The target was a TonB C-terminal domain-containing protein from Betaproteobacteria.

Target sequence: MGSPGGSVITESSASGETVDGLRGYRLAIATQARRFKRYPAQAMASGWAGSAEIRIEIDSEGRPRATTVARSSGHESLDRAALTMIEAGALRARLPESLRGKAFAVVLPVVFNLDDE

Starting antibody Fv, with the heavy (HC) and light (LC) variable domains each numbered sequentially: VH: EVKLQESGGGLVQPGGSMKLSCVASGFDIEYSSMSWVRQSPEKGLEWVAEIRKSVLEYATHYAESVKGKFIISRDDSKSRLYLQMNSLRAEDTGIYYCVLGGLYKDPTPYWGQGTSVTVSS VL: DIQLTQSPAFMAASPGEKVTITCSVSSSVSSSFLHWYQQKSETSPKPWIYGASNLVSGVPVRFSGSGSGTSYSLTISSMEAEDAATYYCQQTDKYPLTFGGGTKLEIK

The predicted pose of the binder on its target:
């Protein structure tokens, strides 16, 4: 299955060293993003919880270019918080050599759970 | 609904300065990168500058033709984007558009109506 | 800088005619960061196609986009009077962000 909407490389469309790079980069983003997770106060007060899947597209020069909600948590405030934390993480994650010069996308889950707060 | 309103254009002499402003409503601009794009009959559409959103540390980028002359800035608390233009020349003449990068639900940008800048003796 | 060259600069088409506008890119870009705008007289450009082939919400299905690398196109399967406008391509893959010179499309 190729990458939908163009030539952006994804885990499902990539092979070899590039797949390994995408998986490593996704993990690097997740690692960096943890400290930027902010449970919105109104969402916490309202008892809202859930998970979102965030798609982030990186341009050929390694910059976050488009960040979208691939699957909503069901709550706009949680989705916004997830987008923000993933972008902050991506800005700080080390770009693997195998991805240099390539435009690509990765998808990351973000879980908001009231028991952890 | 998202609305963008530019202001501050007009006539200015070569070598002069001018500051453009864009006010946004219907959206919290903290969550979007913003740009200025200009248009003239001779050059068509030309990207001028971009300032990234808060989470991307407000990083700025400029077209080579305006680097060192123009300063893009934003004030998220006032929902405003600015363009300080210095050392203006005739080739800076055009319509200047405020452009709000895609929103979290909509990846396509929003454009203002534009403000006209004329650099002429 | 990546230059985008549009062809033709001007064309006129009759109602029902197929229209193809091309955007040639001076070095390869990802199709995900190649976009098209429609601009009508005295209005600002409107996003029309993003990521080479995705129609912006509200754009008629007679429009389509295709291409990769250095060659992209916008196609209208059957020209309508309301499609008369200037069309611009843009790349957002690399700084500086750049636009094509435009294609002015008129109805005969």

All the structures here, and every gain, loss or tie in binding, were computed rather than measured.

The first mutant was LC Y95L, in CDR-L3. The tyrosine lay against target R63 and R65, and its backbone hydrogen-bonded to target E61. The predicted interaction gained strength over the starting design, and this mutant became the parent. Leucine kept the E61 bond and the R63 contact but no longer reached R65, and LC T92 lost its backbone bond to R65 too. The ring was apparently dispensable, though these contacts don't explain the gain.

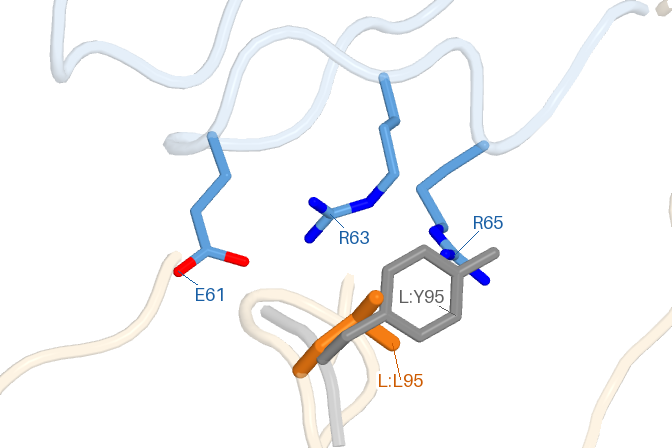
LC Y95L beside target E61, R63 and R65, with the old side chain gray, the new one orange and target residues blue, as in all the close-ups. These views use one predicted model apiece and draw its polar contacts as dashes; some don't hold up in repeat predictions, and the text doesn't count them.

LC D93W replaced an aspartate that hydrogen-bonded to both the backbone and side chain of target S60. With it applied, binding was predicted to weaken sharply, and the model could no longer place the antibody reliably. A bulky indole probably can't stand in for a small hydrogen-bond acceptor against this loop.

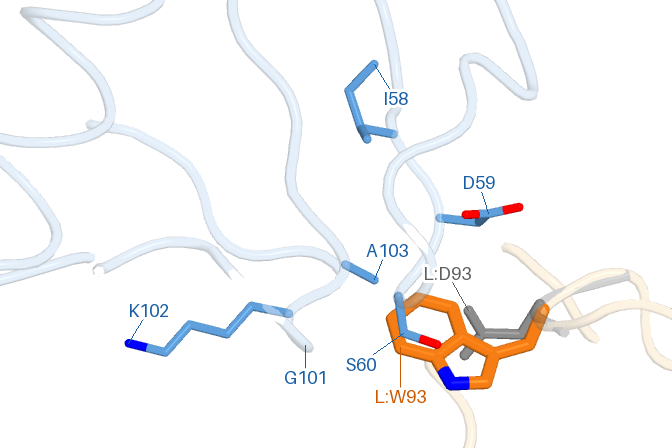
LC D93W laid onto the parent's pose, with target I58, D59, S60, G101, K102 and A103.

HC Y31H changed a CDR-H1 tyrosine that rested against target R80. Under this mutation, the modelled interface became neither stronger nor weaker, and the parent was kept. Histidine only grazed R80, which suggested that close packing there contributed little.

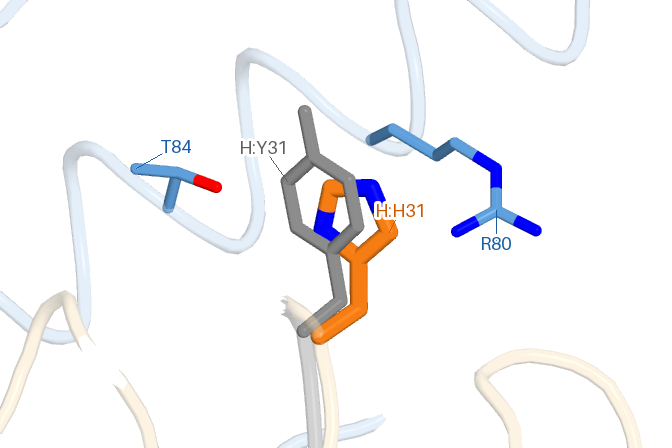
HC Y31H near target R80 and T84.

HC E57S, in CDR-H2, removed a glutamate that formed a salt bridge with target R92 and leaned on target L91. Expected binding was weaker than the parent's. Serine lost the bridge and hardly reached L91, and a new hydrogen bond from HC Y104 to target D79 didn't compensate. Glutamate's charge and its length may both have mattered.

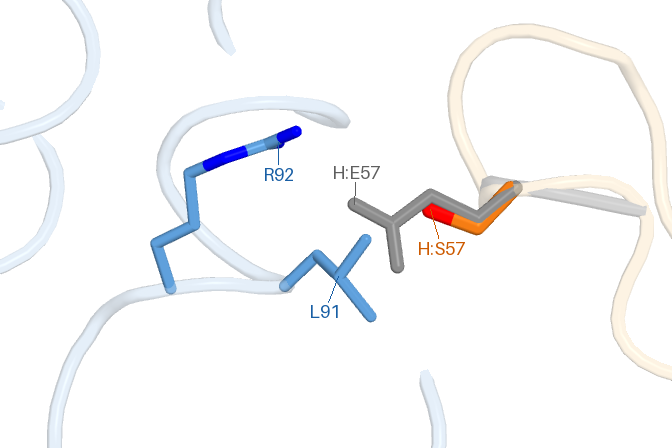
HC E57S with target L91 and R92.

LC K94T swapped a lysine lying against target E61. The mutation was predicted to impair binding and was dropped. Threonine still touched E61, so the contacts gave no clear explanation. Losing a positive charge near that glutamate, or putting a beta-branched residue into the loop, could have been responsible.

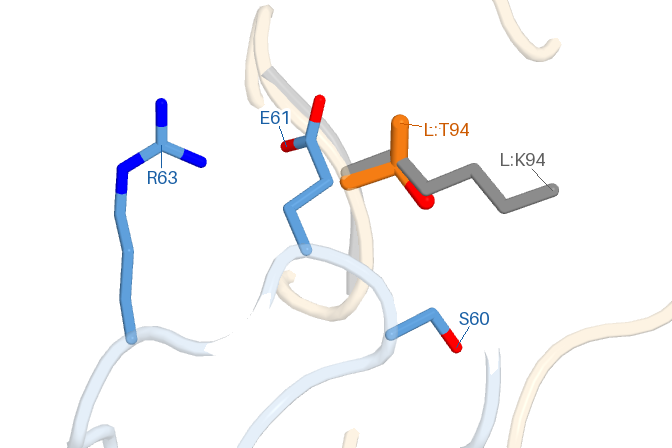
LC K94T alongside target S60, E61 and R63.

LC F33Y added a hydroxyl to a CDR-L1 ring surrounded by target V8, E57, I58, D59, R65 and A103. The computed interaction lost a great deal of strength against the parent, and no trustworthy binding mode emerged. The site probably fitted phenylalanine snugly, leaving a hydroxyl either no room or no hydrogen-bond partner.

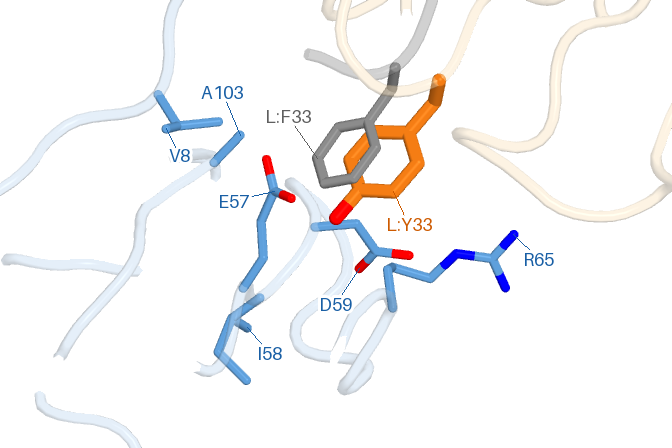
LC F33Y among target V8, E57, I58, D59, R65 and A103.

HC D106S altered a CDR-H3 aspartate that had no consistent contact with the target. Once it was applied, predicted binding fell steeply and the complex's arrangement became uncertain. Target contacts can't account for this. The aspartate may have helped hold CDR-H3 in shape from within the antibody.

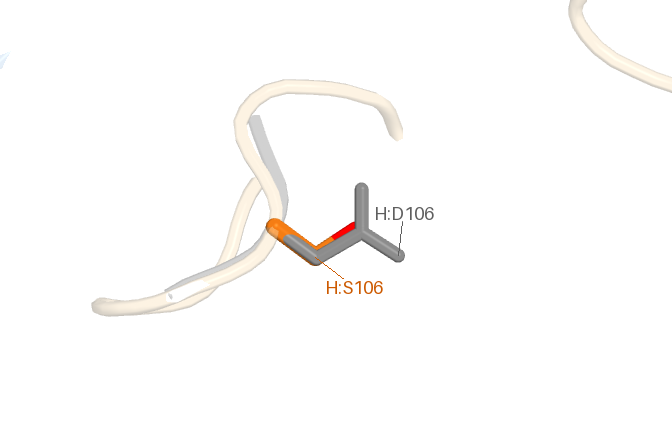
HC D106S, with no target residue close enough to be drawn.

LC L97A trimmed a leucine that only brushed target R65. The modelled interface became much weaker, again without a dependable placement of the antibody. So faint a contact seemed unlikely to be the cause. This end of CDR-L3 commonly packs between the two variable domains, so alanine may have left a cavity beneath the binding loops.

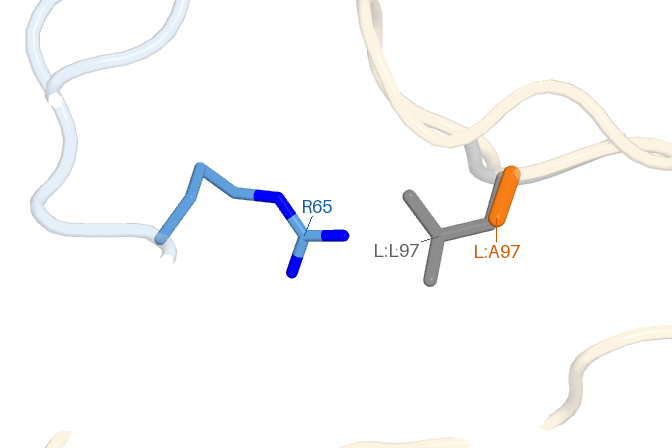
LC L97A and target R65.

HC Y104N replaced the CDR-H3 tyrosine that spread across target V69, E76, R80 and L83. For this mutant, expected binding was weaker than the parent's. Asparagine held on to L83 alone. It was probably too small and polar to cover a patch made of hydrophobic side chains and the aliphatic stems of charged ones.

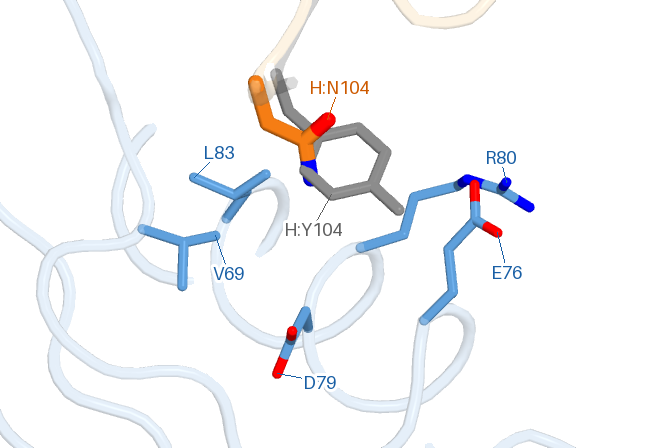
HC Y104N with target V69, E76, D79, R80 and L83.

HC Y31R returned to the tyrosine resting on target R80. This mutation impaired predicted binding and wasn't kept. Arginine still lay against R80, but brought two positive charges together, and HC Y104 picking up a hydrogen bond to target D79 didn't offset the loss. Since the mostly neutral histidine had been tolerated, repulsion was a likelier cause than losing tyrosine.

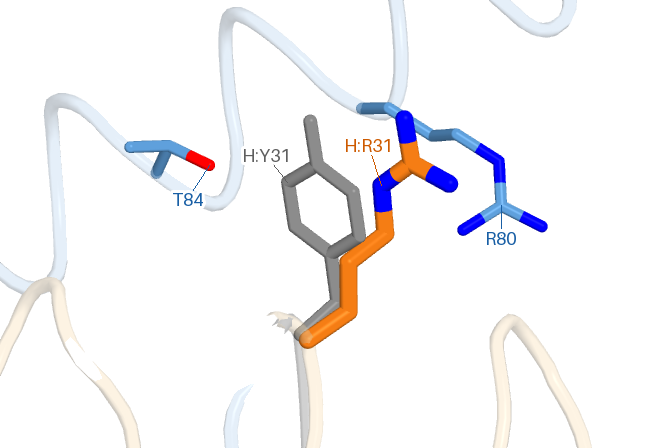
HC Y31R next to target R80 and T84.

HC R52Q changed a CDR-H2 arginine that hydrogen-bonded to the backbone of target P64 while sitting near the like-charged target R65. The predicted interaction kept about the strength of the parent, which stayed in place. Glutamine made only glancing contact with P64, while HC L56 came to rest on target E87. Relief from repulsion may have roughly balanced the lost bond.

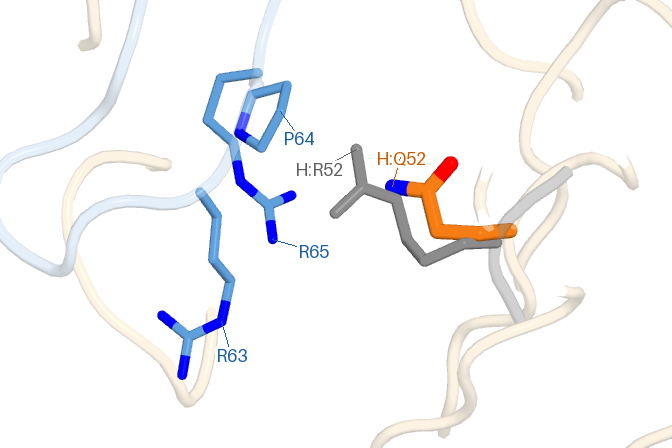
HC R52Q with target R63, P64 and R65.

HC R52I put a branched hydrophobe in place of that same arginine, with its P64 bond and R65 neighbor. Here, modelled binding weakened greatly. Isoleucine made no lasting target contact, although HC L56 now touched target L91. Glutamine had lost the bond too without a net penalty, so the position probably needed a flexible, polar side chain more than that particular bond.

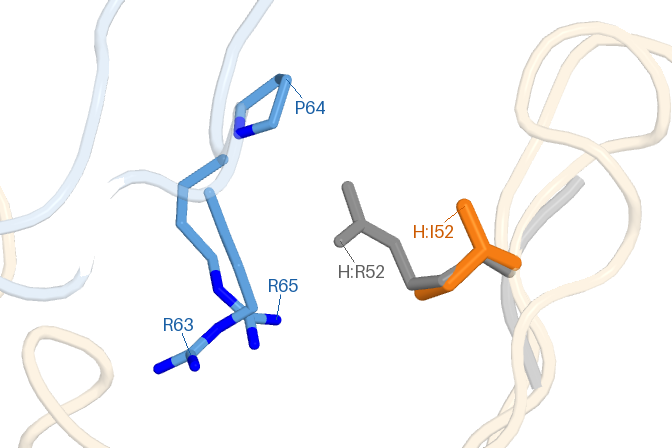
HC R52I with target R63, P64 and R65.

HC L103S replaced a CDR-H3 leucine with no consistent target contact. Under this mutation, the predicted interface became stronger, and the mutant took over as parent. Serine didn't engage the target either, and neighboring HC Y104 lost its packing against target E76, so the contacts didn't explain the gain. A small polar residue may simply have suited the loop's conformation or exposure better.

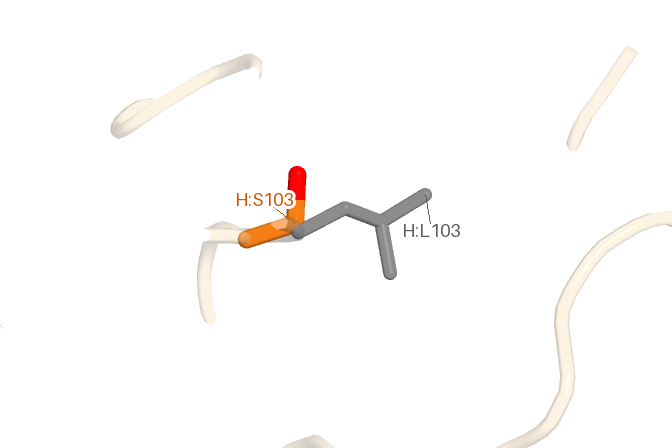
HC L103S, with no target residue near enough to be shown.

LC S32L enlarged a CDR-L1 serine that only skimmed target G6, S7, V8 and E57. Expected binding was stronger than the parent's, and the mutation was carried forward. Leucine settled against target V8, E57 and F104, and adjacent LC F33 picked up packing on target E57. It likely filled a partly hydrophobic space that serine had left open.

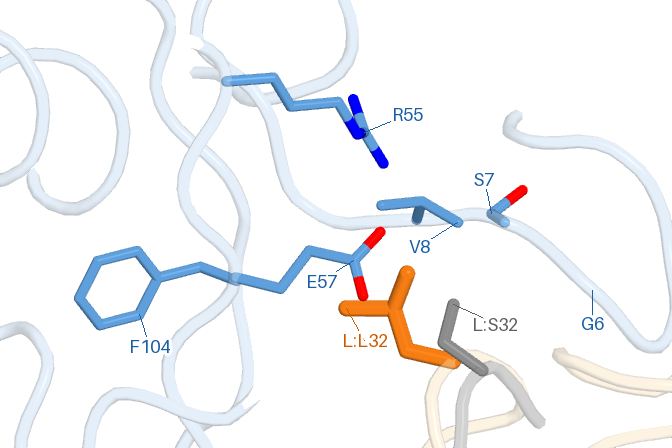
LC S32L among target G6, S7, V8, R55, E57 and F104.

LC L95V shortened the leucine that touched target R63 and bonded to target E61 through its backbone. This mutation barely moved predicted binding, so leucine stayed. Valine kept both contacts, and HC H61 gained a hydrogen bond to R63. Either aliphatic residue seemed sufficient, which made sense given that the E61 bond didn't use the side chain.

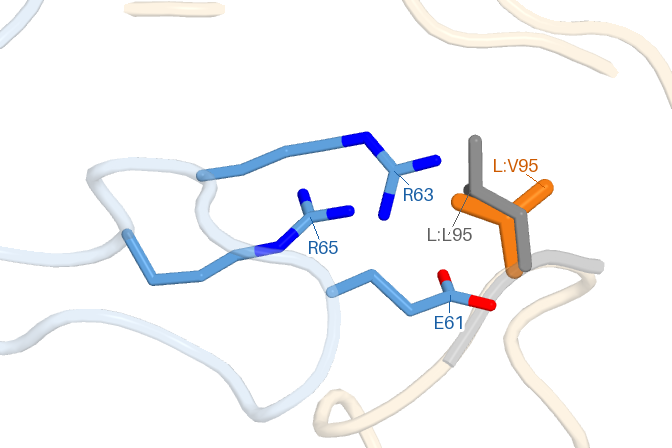
LC L95V beside target E61, R63 and R65.

HC Y31F removed the hydroxyl from the tyrosine lying on target R80. The computed interaction matched the parent's in strength, and the mutation wasn't adopted. Phenylalanine rested on R80 as tyrosine had, so the hydroxyl appeared unnecessary. All three rings tried here had fared alike.

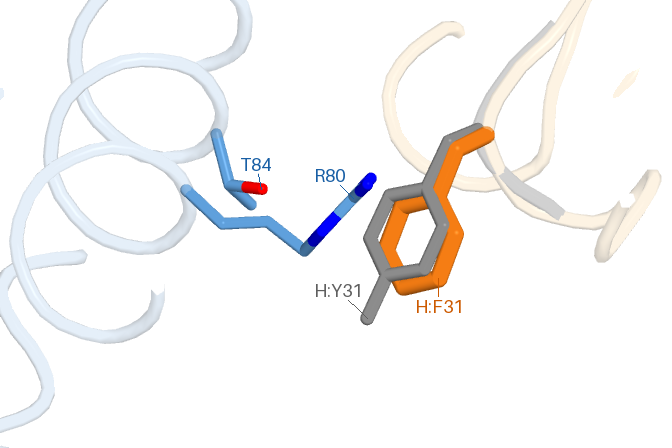
HC Y31F near target R80 and T84.

The best design overall combined LC Y95L, HC L103S and LC S32L. It was predicted to bind far better than the starting Fv, with a confidently modelled interface.

Its sequence: VH: EVKLQESGGGLVQPGGSMKLSCVASGFDIEYSSMSWVRQSPEKGLEWVAEIRKSVLEYATHYAESVKGKFIISRDDSKSRLYLQMNSLRAEDTGIYYCVLGGSYKDPTPYWGQGTSVTVSS VL: DIQLTQSPAFMAASPGEKVTITCSVSSSVSSLFLHWYQQKSETSPKPWIYGASNLVSGVPVRFSGSGSGTSYSLTISSMEAEDAATYYCQQTDKLPLTFGGGTKLEIK

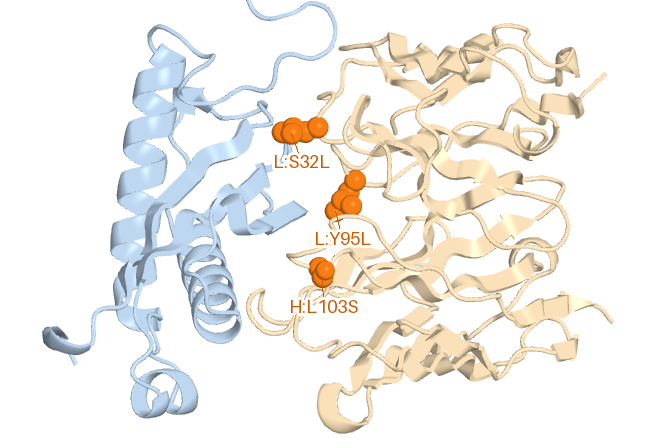
The whole final complex, with the target pale blue, the antibody pale orange and the side chains that differ from the start as orange spheres.

On the target's strands and loops, the predictions favored hydrophobic packing from CDR-L1: leucine at LC 32 against target V8, E57 and F104, and phenylalanine, without a hydroxyl, at LC 33. Along target S60 to R63, they favored a hydrogen-bonding aspartate at LC 93 over a bulky ring, lysine over threonine at LC 94, and leucine or valine at LC 95.

On the helical side, they favored a large aromatic at HC 104 over target V69, E76 and L83, and glutamate at HC 57 paired with target R92. HC 31 accepted tyrosine, phenylalanine or histidine, but a positive charge facing target R80 was best avoided. HC 52, by target P64, took arginine or glutamine but not isoleucine. The final model also retained salt bridges from HC E50 to target R65 and from HC K53 to target E87, plus HC V55 packed against target T84, E87 and A88, though none of these was tested by mutation.

Residues with little or no target contact mattered too. The predictions favored serine over leucine at HC 103, and keeping HC D106 and LC L97, where smaller replacements were among the most damaging mutations tried.